The target is an actinomycete protein annotated as containing an Rv3651-like N-terminal domain, and the sequence used here may be just one domain of it. The binder is a nanobody.

Target sequence: MPEPVVLQKLLTGAVAAAIVEAGSDHVGGYVTLASEVASLRTPRQLLAAYGVDGAPEFADVVRFEQPRLATLARPGPAERPWQTFPSGFLLGDSLARVWVMGRTRYSYGAEYWRIRADGEQKCLSNYAGVARGWAGARQWRPPSPIVGTMARWRGGEFFADVRADLVLLSAITGDGPSGFEQVRPGAWVSTVPASECEIFERVFTAEVDGVPVRLLRRSASQARVLLLSDDPAEAEGIGATLVEPGVYEAIVETSRLANTQGVENQLTGAAE

Starting nanobody: EVQLVESGGGLVQAGGSLRLSCVASGIALDSEWNAWYRQPPGNERDWVATITDDGTFYADSVKGRFTVSRDNAKNTLYLQMNSLEPEDTATYYCWDDLHEIWGQGTLVTVSS

This is the structural model for those sequences.
């Protein structure tokens, strides 16, 4: 089997806080292949590669296997006044590429690293799947069933963390399924063979005033949506805010959602 | 303006009861889940209770004594606290997951 693709994501302060303070396991937006940027060893080098000025005392990154259903796209070539990440950059004579990853959950075993100006690198946390979350985070945030990998197993649906030929199933419910172990109130786990699972991701898209969006979380009256473009004018038009470079989100009333569609992206052929 | 405002805190004798309220404005309290947390003096914020459409969940330290509920008509999250103990002394916060916001907190002091 080929080695898994490992991604590296440079964290803004807000994204780092979403992990450490809020326990968020959502990921997307700009990433690099970890192998292509391995020579970047200081905060200054990391920021400079993304076109960001500064030499802070530390920079935080997450290193994680590309989630099985996540896709990578090239960033758009649009010129924007606040675009700070290049579509790629030179390391010596080689081009290191910046990719845009669709919103999903971090893979099991994702590592949160702090890289200091003096060269020290320290792993501060690991992601242990949906039910257990980030080690040492101040909160555990329940997952969204419309972001990240799910599994069907023996007639039930579960959150899923794929681990080679195994799947860590998670159920978020008051009464745990038979045979599951409770790891926190309302969260239950079981490890099963991947061959027993249908693995998929459920994605909902819609339009807000004609602007394409993806739903991330919802209630009866409102939804948190992700702008499907990185166009700041479209973002402003629907009241979306920049949550990290290239990523805009809004909270909208469900009555403003038009042409809502759901798709299940199956893990097919990729199991090879 | 989007806000969560807690109230109902105060001084109470051990064994007593309080009901906390969290009133939302600018948003609806109808998220997939809402929660109560508490911060004891000099300590970090701890999870207390969660309410979802599918049920309620409680920290072991409060099970059987605390009850979380929501009233959509009043746009309010409640925490009924019975059989209070001095260890329940804390500032209590409500949380809305969809909007990722905290309330301002309400202080509960339980005297022995």
């Amino acid at each position: 089997m080929p080695e898994p693709v490992v991604l590296q994501k440079l964290l803004t302060g807000a994204v780092a806080a979403a992990i450490v303070e809020a326990g968020s396991d959502h990921v997307g937006g700009y990433v690099t292949l970890a192998s292509e940027v391995a020579s970047l060893r200081t905060p200054r080098q990391l920021l400079a590669a993304y076109g960001v000025d500064g030499a802070p005392e530390f920079a935080d990154v997450v290193r994680f296997e590309q989630p099985r259903l996540a896709t990578l796209a090239r960033p758009g070539p649009a010129e924007r006044p606040w675009q700070t990440f290049p579509s790629g950059f030179l390391l010596g004579d080689s081009l290191a590429r910046v990719w845009v990853m669709g919103r999903t959950r971090y893979s099991y075993g994702a590592e949160y690293w702090r890289i200091r100006a003096d060269g020290e690198q320290k792993c501060l946390s690991n992601y242990a799947g949906v039910a257990r979350g980030w080690a040492g985070a101040r909160q555990w945030r329940p997952p969204s069933p419309i972001v990240g990998t799910m599994a069907r197993w023996r007639g039930g649906e579960f959150f899923a963390d794929v681990r080679a030929d195994l799947v860590l199933l998670s159920a978020i419910t008051g009464d745990g399924p038979s045979g599951f172990e409770q790891v926190r109130p309302g969260a239950w786990v079981s490890t099963v063979p991947a061959s027993e699972c249908e693995i998929f991701e459920r994605v909902f898209t819609a339009e807000v005033d004609g602007v394409p969006v993806r739903l991330l979380r919802r209630s009866a009256s409102q939804a948190r949506v992700l702008l499907l473009s990185d166009d700041p004018a479209e973002a402003e038009g629907i009241g979306a805010t920049l949550v990290e470079p290239g990523v805009y989100e809004a909270i909208v009333e469900t009555s403003r959602l038009a042409n809502t569609q759901g798709v299940e992206n199956q893990l097919t052929g990729a199991a090879e | 303006e989007v806000q969560l405002v807690e109230s109902g805190g105060g001084l109470v004798q051990a064994g007593g009861s309080l009901r906390l309220s969290c009133v939302a404005s600018g948003i609806a309290l109808d998220s997939e889940w809402n929660a109560w947390y508490r911060q004891p003096p000099g300590n970090e914020r701890d999870w207390v209770a969660t309410i979802t459409d599918d049920g309620t969940f409680y920290a072991d330290s409060v099970k059987g004594r605390f009850t979380v509920s929501r009233d959509n008509a009043k746009n309010t999250l409640y925490l009924q606290m019975n059989s209070l103990e001095p260890e329940d002394t804390a500032t209590y916060y409500c949380w809305d997951d969809l909007h990722e916001i905290w309330g301002q907190g309400t202080l509960v002091t339980v005297s022995s």

The site on the target combines a loop from Arg138 to Pro143, a patch around Ile172, Gly174 and Pro185, and the strands and turn from Arg217 to Arg224, with Ile251 nearby. Residues are numbered sequentially along each chain, not by an antibody scheme. All structures and outcomes here are model predictions, untested by experiment. Each mutant is made from the best design so far, the incumbent, and compared with it.

Q: Is Phe57→Met, in the binder's CDR2, predicted to do anything to binding?

A: Not really, it comes out neutral. Phe57 lies against the target's Thr173, Gly174, Pro185 and Gly186, while methionine keeps only Thr173. Small shifts at binder residues 30 and 33 may compensate. The starting design remains the incumbent.

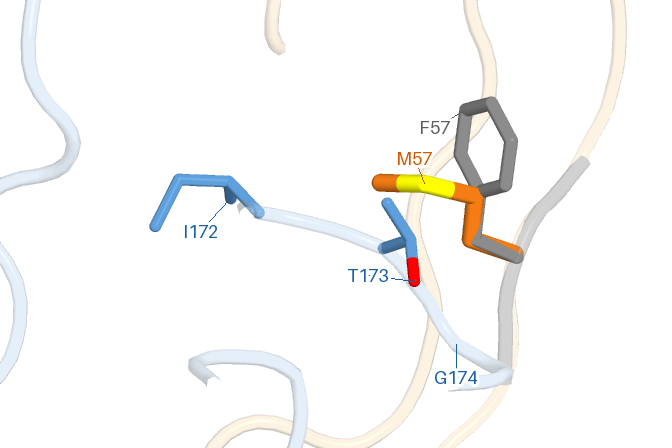
Phe57→Met near target Ile172, Thr173 and Gly174, with the old binder laid onto the new pose, the old side chain gray, the new one orange and target residues blue. Throughout, dashed lines are the polar contacts of just the one model drawn; the text follows the consensus of the predictions, so the two can differ.

Q: Is the CDR3 mutant Asp97→Phe expected to bind more tightly than the incumbent?

A: No, less tightly. Asp97 forms salt bridges with the target's Arg141 and Arg217, and its backbone hydrogen-bonds to Arg141. The mutant has no reliable pose, but a bulky, uncharged ring could not replace those charge pairings. Aspartate stays.

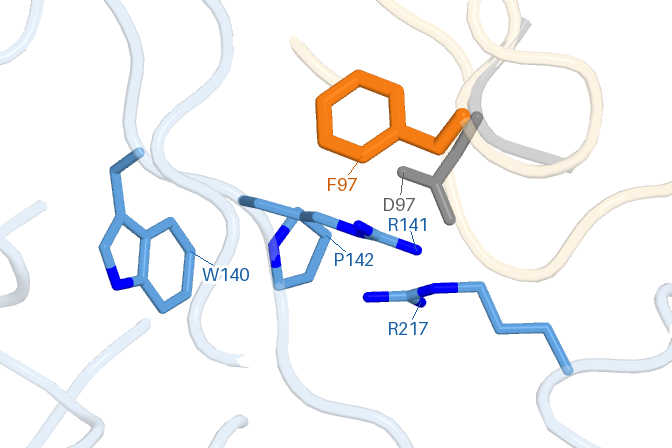
Asp97→Phe with target Trp140, Arg141, Pro142 and Arg217.

Q: Judge Asp30→Glu, in CDR1: does predicted binding drop?

A: Yes, it drops. Asp30 hydrogen-bonds to the target's Ser219 and Ser221, including the latter's backbone. Glutamate keeps the charge, yet the complex becomes uncertain. Its extra methylene probably carries the carboxylate past the spot where this turn can hold it, and the substitution is discarded.

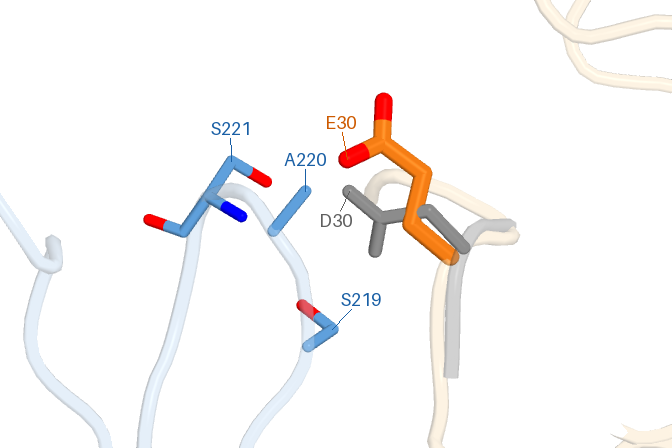
Asp30→Glu with target Ser219, Ala220 and Ser221.

Q: What is the net effect on modelled binding of Leu98→Ile, in CDR3?

A: A net loss. Leu98 nestles among the target's Arg217, Gln222, Arg224 and Ile251, with a backbone hydrogen bond to Arg224. Isoleucine is just as greasy but branches next to the backbone, which may spoil the fit. It yields no dependable pose, and leucine is kept.

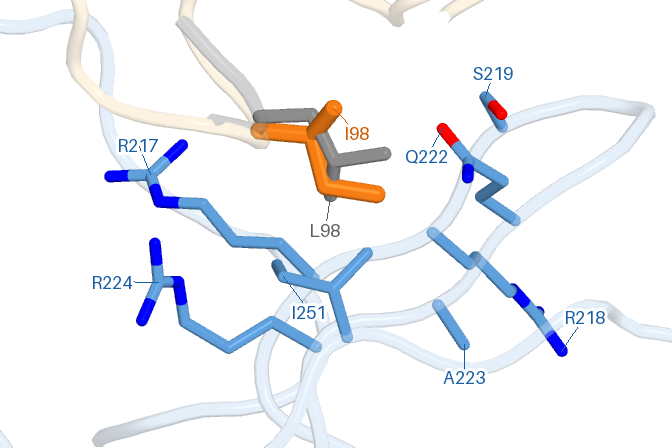
Leu98→Ile with target Arg217, Gln222, Arg224 and Ile251.

Q: Is predicted binding lower or higher after Phe57→Leu?

A: Neither; it is essentially the same. Of the target residues under the ring, leucine touches only Gly186, while the binder's Trp33 trades target Arg141 for Trp140. Taken with methionine, this suggests that the patch accepts various hydrophobic shapes. The incumbent stands.

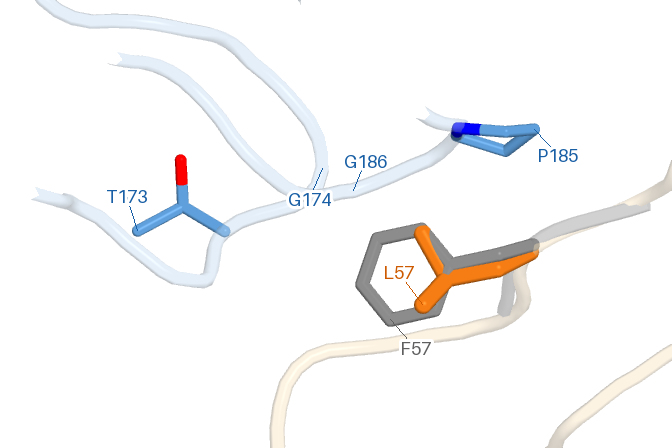
Phe57→Leu with target Thr173, Gly174, Pro185 and Gly186.

Q: Does Asn34→Leu, in CDR1, do anything to computed binding?

A: Yes, it strengthens it. Neither side chain makes lasting contact with the target, so direct contacts do not explain the gain. Neighbouring Trp33 leaves the target's Arg141 and picks up Ile172, which hints at a reseated loop. This mutant becomes the incumbent.

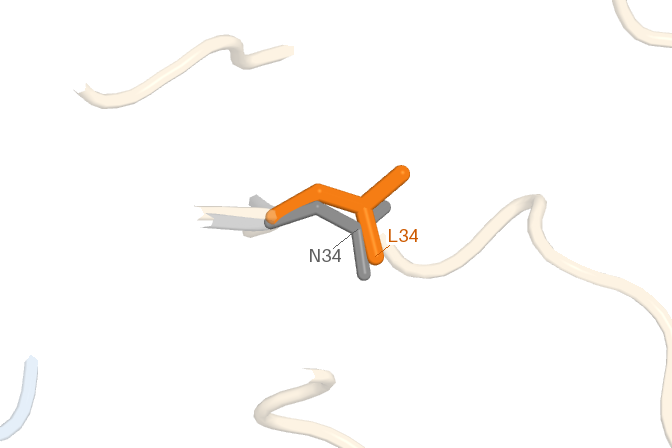
Asn34→Leu, with no target residue close enough to be drawn.

Q: Should the CDR1 mutant Trp33→Leu bind more tightly than the incumbent?

A: No, it is predicted to bind less tightly. The indole spans the target's Trp140, Pro142 and Ile172, whereas leucine reaches only Pro142. A smaller aliphatic side chain seems to cover too little of this surface, so tryptophan stays.

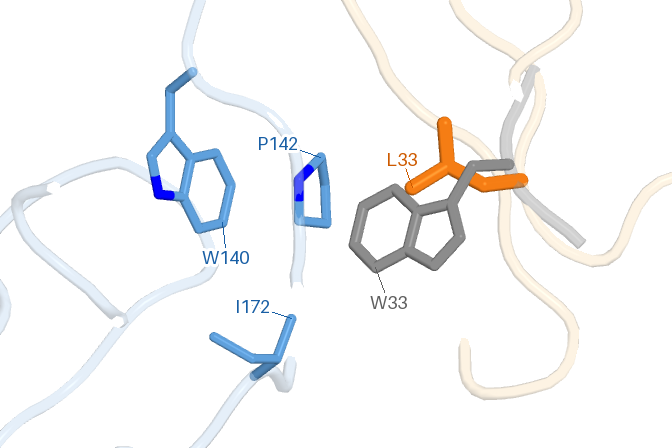
Trp33→Leu with target Trp140, Pro142 and Ile172.

Q: Judge Asp97→Ser: does modelled binding fall?

A: Yes, steeply. In this incumbent Asp97 rests against the target's Arg141 and Pro142 and still pairs with both Arg141 and Arg217. The serine mutant cannot be placed with confidence and is set aside. Since a small polar residue fares badly, as a large ring does, the missing charge is the likely common cause.

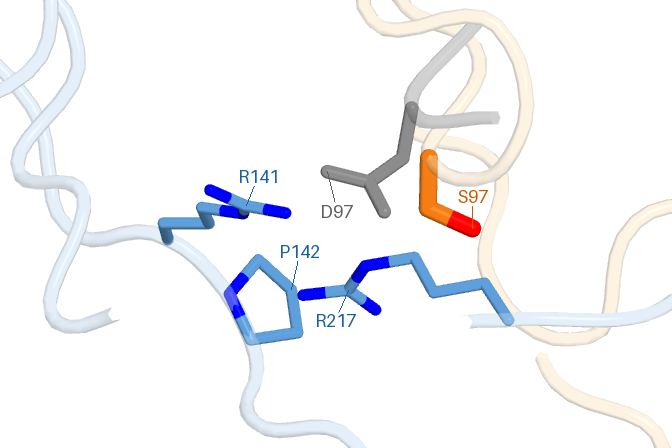
Asp97→Ser with target Arg141, Pro142 and Arg217.

Q: What net effect is Phe57→Asp expected to have on binding?

A: A large net loss. The ring now covers the target's Thr173, Gly174 and Gly186, and with aspartate no trustworthy pose emerges. Unlike methionine or leucine, a carboxylate would presumably have to shed water here with no positive partner to repay the cost. Phe57 remains.

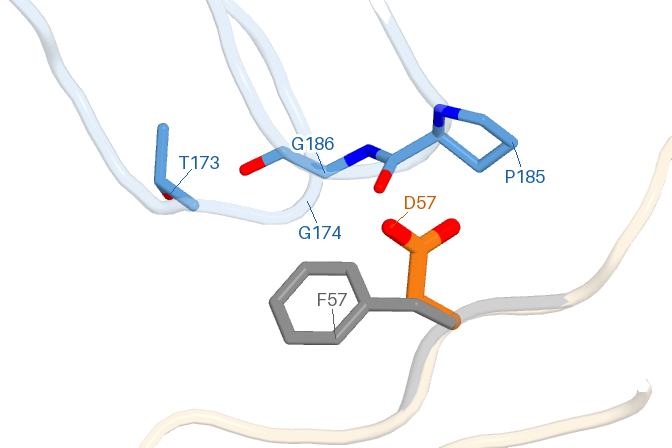
Phe57→Asp, with the mutant laid onto the earlier design's pose, near target Thr173, Gly174, Pro185 and Gly186.

Q: Is predicted binding lower or higher after Phe57→Ser, Leu98→Asp and Glu100→Asp together?

A: Far lower, and the pose is unresolved. The mutant gives up hydrophobic side chains at both 57 and 98. It also shortens CDR3's Glu100, which lies along the target's Arg141 and Arg224 and forms a salt bridge with Arg141. Any of these could hurt, so the blame cannot be divided. None is kept.

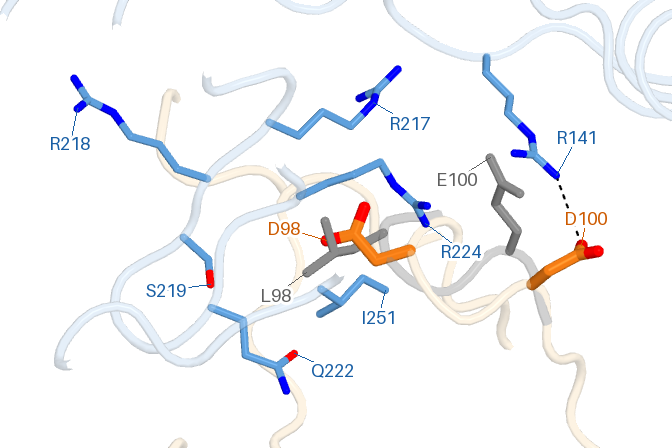
Leu98→Asp and Glu100→Asp with target Arg141, Arg217, Gln222, Arg224 and Ile251.

Q: Does combining Tyr58→Thr, Asp97→Gln and Leu98→Ile do anything to modelled binding?

A: Yes, it weakens it greatly, leaving no credible pose. Tyr58, in CDR2, only grazes the target's Pro185. Glutamine removes the charge that faces Arg141 and Arg217, and isoleucine at 98 is already unfavorable alone. These are the likelier culprits, though their shares are unknown. The incumbent holds.

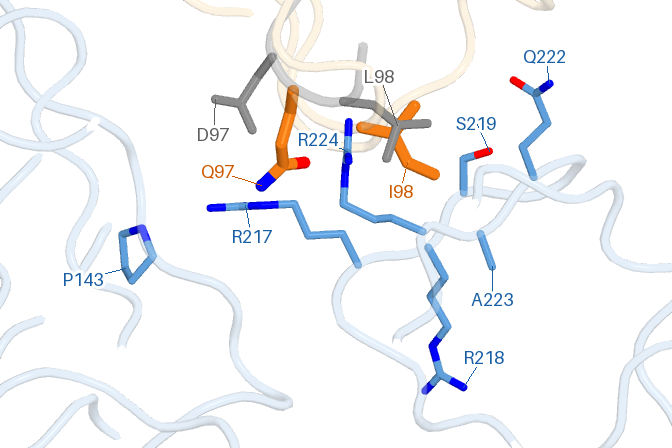
Leu98→Ile and Asp97→Gln with target Pro143, Arg217, Gln222 and Arg224.

Q: Is the Leu98→Phe mutant predicted to bind more tightly than the incumbent?

A: Yes, more tightly. The ring keeps leucine's partners and the backbone hydrogen bond to Arg224, and extends to the target's Arg218, Ser219 and Ala223. Elsewhere, binder Asp30 meets Ala220 and binder Trp95 meets Gln139. A flat, nonpolar ring plausibly fills this arginine-flanked surface more fully. Phe98 is carried forward.

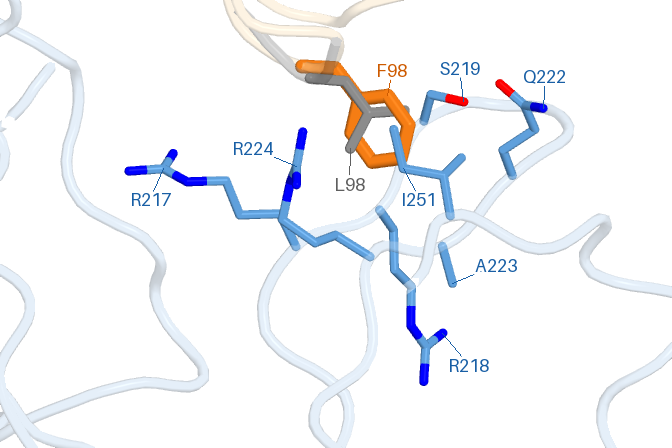
Leu98→Phe with target Arg217, Arg218, Ser219, Gln222, Ala223, Arg224 and Ile251.

Q: Judge Gly55→Ser, in CDR2: does computed binding drop?

A: No, it climbs. Glycine has no stable contact, and serine just brushes the target's Gly174. So light a touch hardly explains the result, although serine may also restrain the loop. Ser55 joins the incumbent.

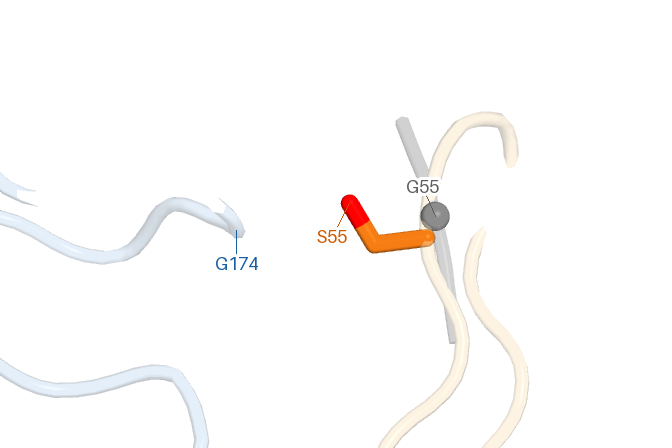
Gly55→Ser with target Gly174.

Q: What is the net effect on predicted binding of Phe98→Tyr?

A: A large net loss, with no convincing pose. Phe98 is closely surrounded by the target's Arg217 to Ser219, Gln222 to Arg224, and Ile251. Tyrosine adds only a hydroxyl, which may find neither room nor a hydrogen-bond partner there. Phenylalanine is retained.

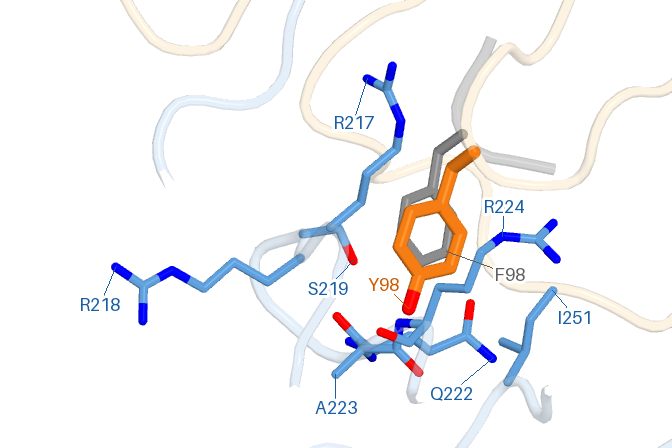
Phe98→Tyr with target Arg217, Ser219, Gln222, Arg224 and Ile251.

Q: Is modelled binding lower or higher after Trp33→Tyr, Asp54→Glu and Phe98→Leu together?

A: Higher. Tyr33 loses the target's Trp140 and Ile172 but stays on Pro142 and adds a hydrogen bond to the backbone of Pro143. Position 54, in CDR2, makes no steady contact before or after. Leu98 gives up Arg218 and Ser219 while keeping the ring's other partners. Meanwhile binder Ser55 hydrogen-bonds to the backbone of Gly174, and binder His99 packs against Ile251.

The new hydrogen bonds may outweigh the lost packing, but no single substitution can be credited, and the result does not show that leucine beats phenylalanine. All three are carried forward.

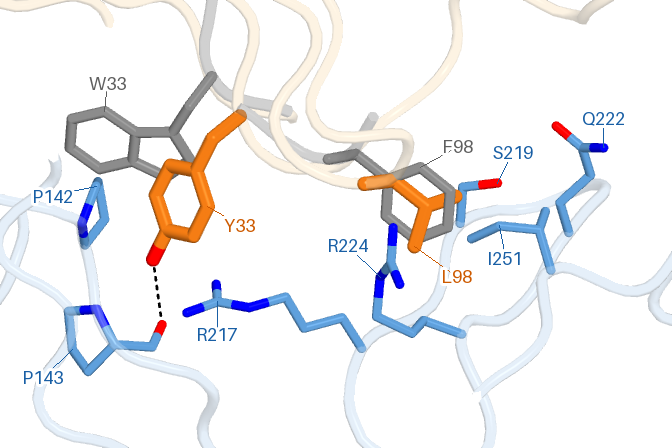
Phe98→Leu and Trp33→Tyr with target Pro142, Pro143, Arg217, Gln222, Arg224 and Ile251.

Q: Is Glu32→Tyr, in CDR1, expected to do anything to binding?

A: Yes, it strengthens it. Both side chains merely skim the target's Arg218, so local contacts offer little explanation. The visible change is in the binder's framework: Arg45 gains backbone hydrogen bonds to target Arg138 and Gln139, while Tyr37 loses a hydrogen bond to Gln139 and Trp102 no longer rests on it. The nanobody may sit a little differently. This is the new incumbent.

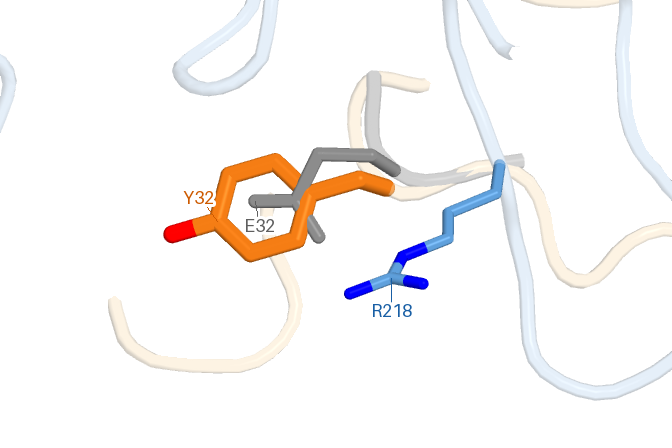
Glu32→Tyr with target Arg218.

Q: On this background, is Asp97→Ser predicted to bind more tightly than the incumbent?

A: No, far less tightly. Asp97 still bridges the target's Arg141 and Arg217, and serine again leaves the pose in doubt. The gains elsewhere apparently cannot make up for losing this carboxylate, so it stays.

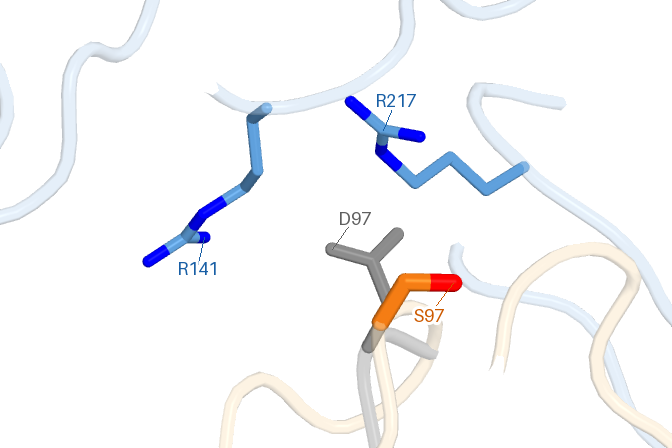
Asp97→Ser with target Arg141 and Arg217.

The best design overall carries Glu32→Tyr, Trp33→Tyr, Asn34→Leu, Asp54→Glu and Gly55→Ser. It is predicted to bind far better than the start, with a confidently modelled interface.

Final nanobody: EVQLVESGGGLVQAGGSLRLSCVASGIALDSYYLAWYRQPPGNERDWVATITDESTFYADSVKGRFTVSRDNAKNTLYLQMNSLEPEDTATYYCWDDLHEIWGQGTLVTVSS

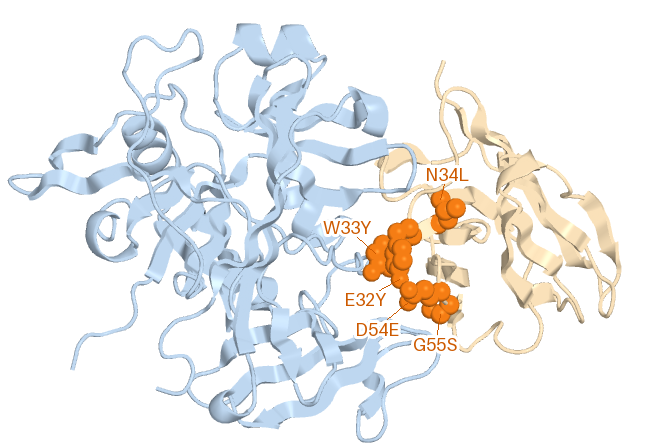
The whole final complex, with the target pale blue, the binder pale orange and the side chains that differ from the start as orange spheres.

For this target, the predictions favor a binder that answers its arginines with well-placed acids. Asp97, between target Arg141 and Arg217, has the strongest support. In the final model Glu100 also pairs with Arg141 and Arg224, and framework Glu44 and Asp46 with Arg138, though none of these is varied alone. The short Asp30 suits the turn at target Ser219 and Ser221.

The models also favor leucine or phenylalanine at binder position 98, a hydrophobic side chain at 57, and an aromatic ring at 33 over target Pro142. Ser55 and Tyr33 supply hydrogen bonds to the target's backbone, while Leu34 and Tyr32 seem to help indirectly. The predictions argue against removing the charge at 97, lengthening the acid at 30, placing isoleucine or tyrosine at 98, shrinking 33 to leucine, or putting an acid at 57.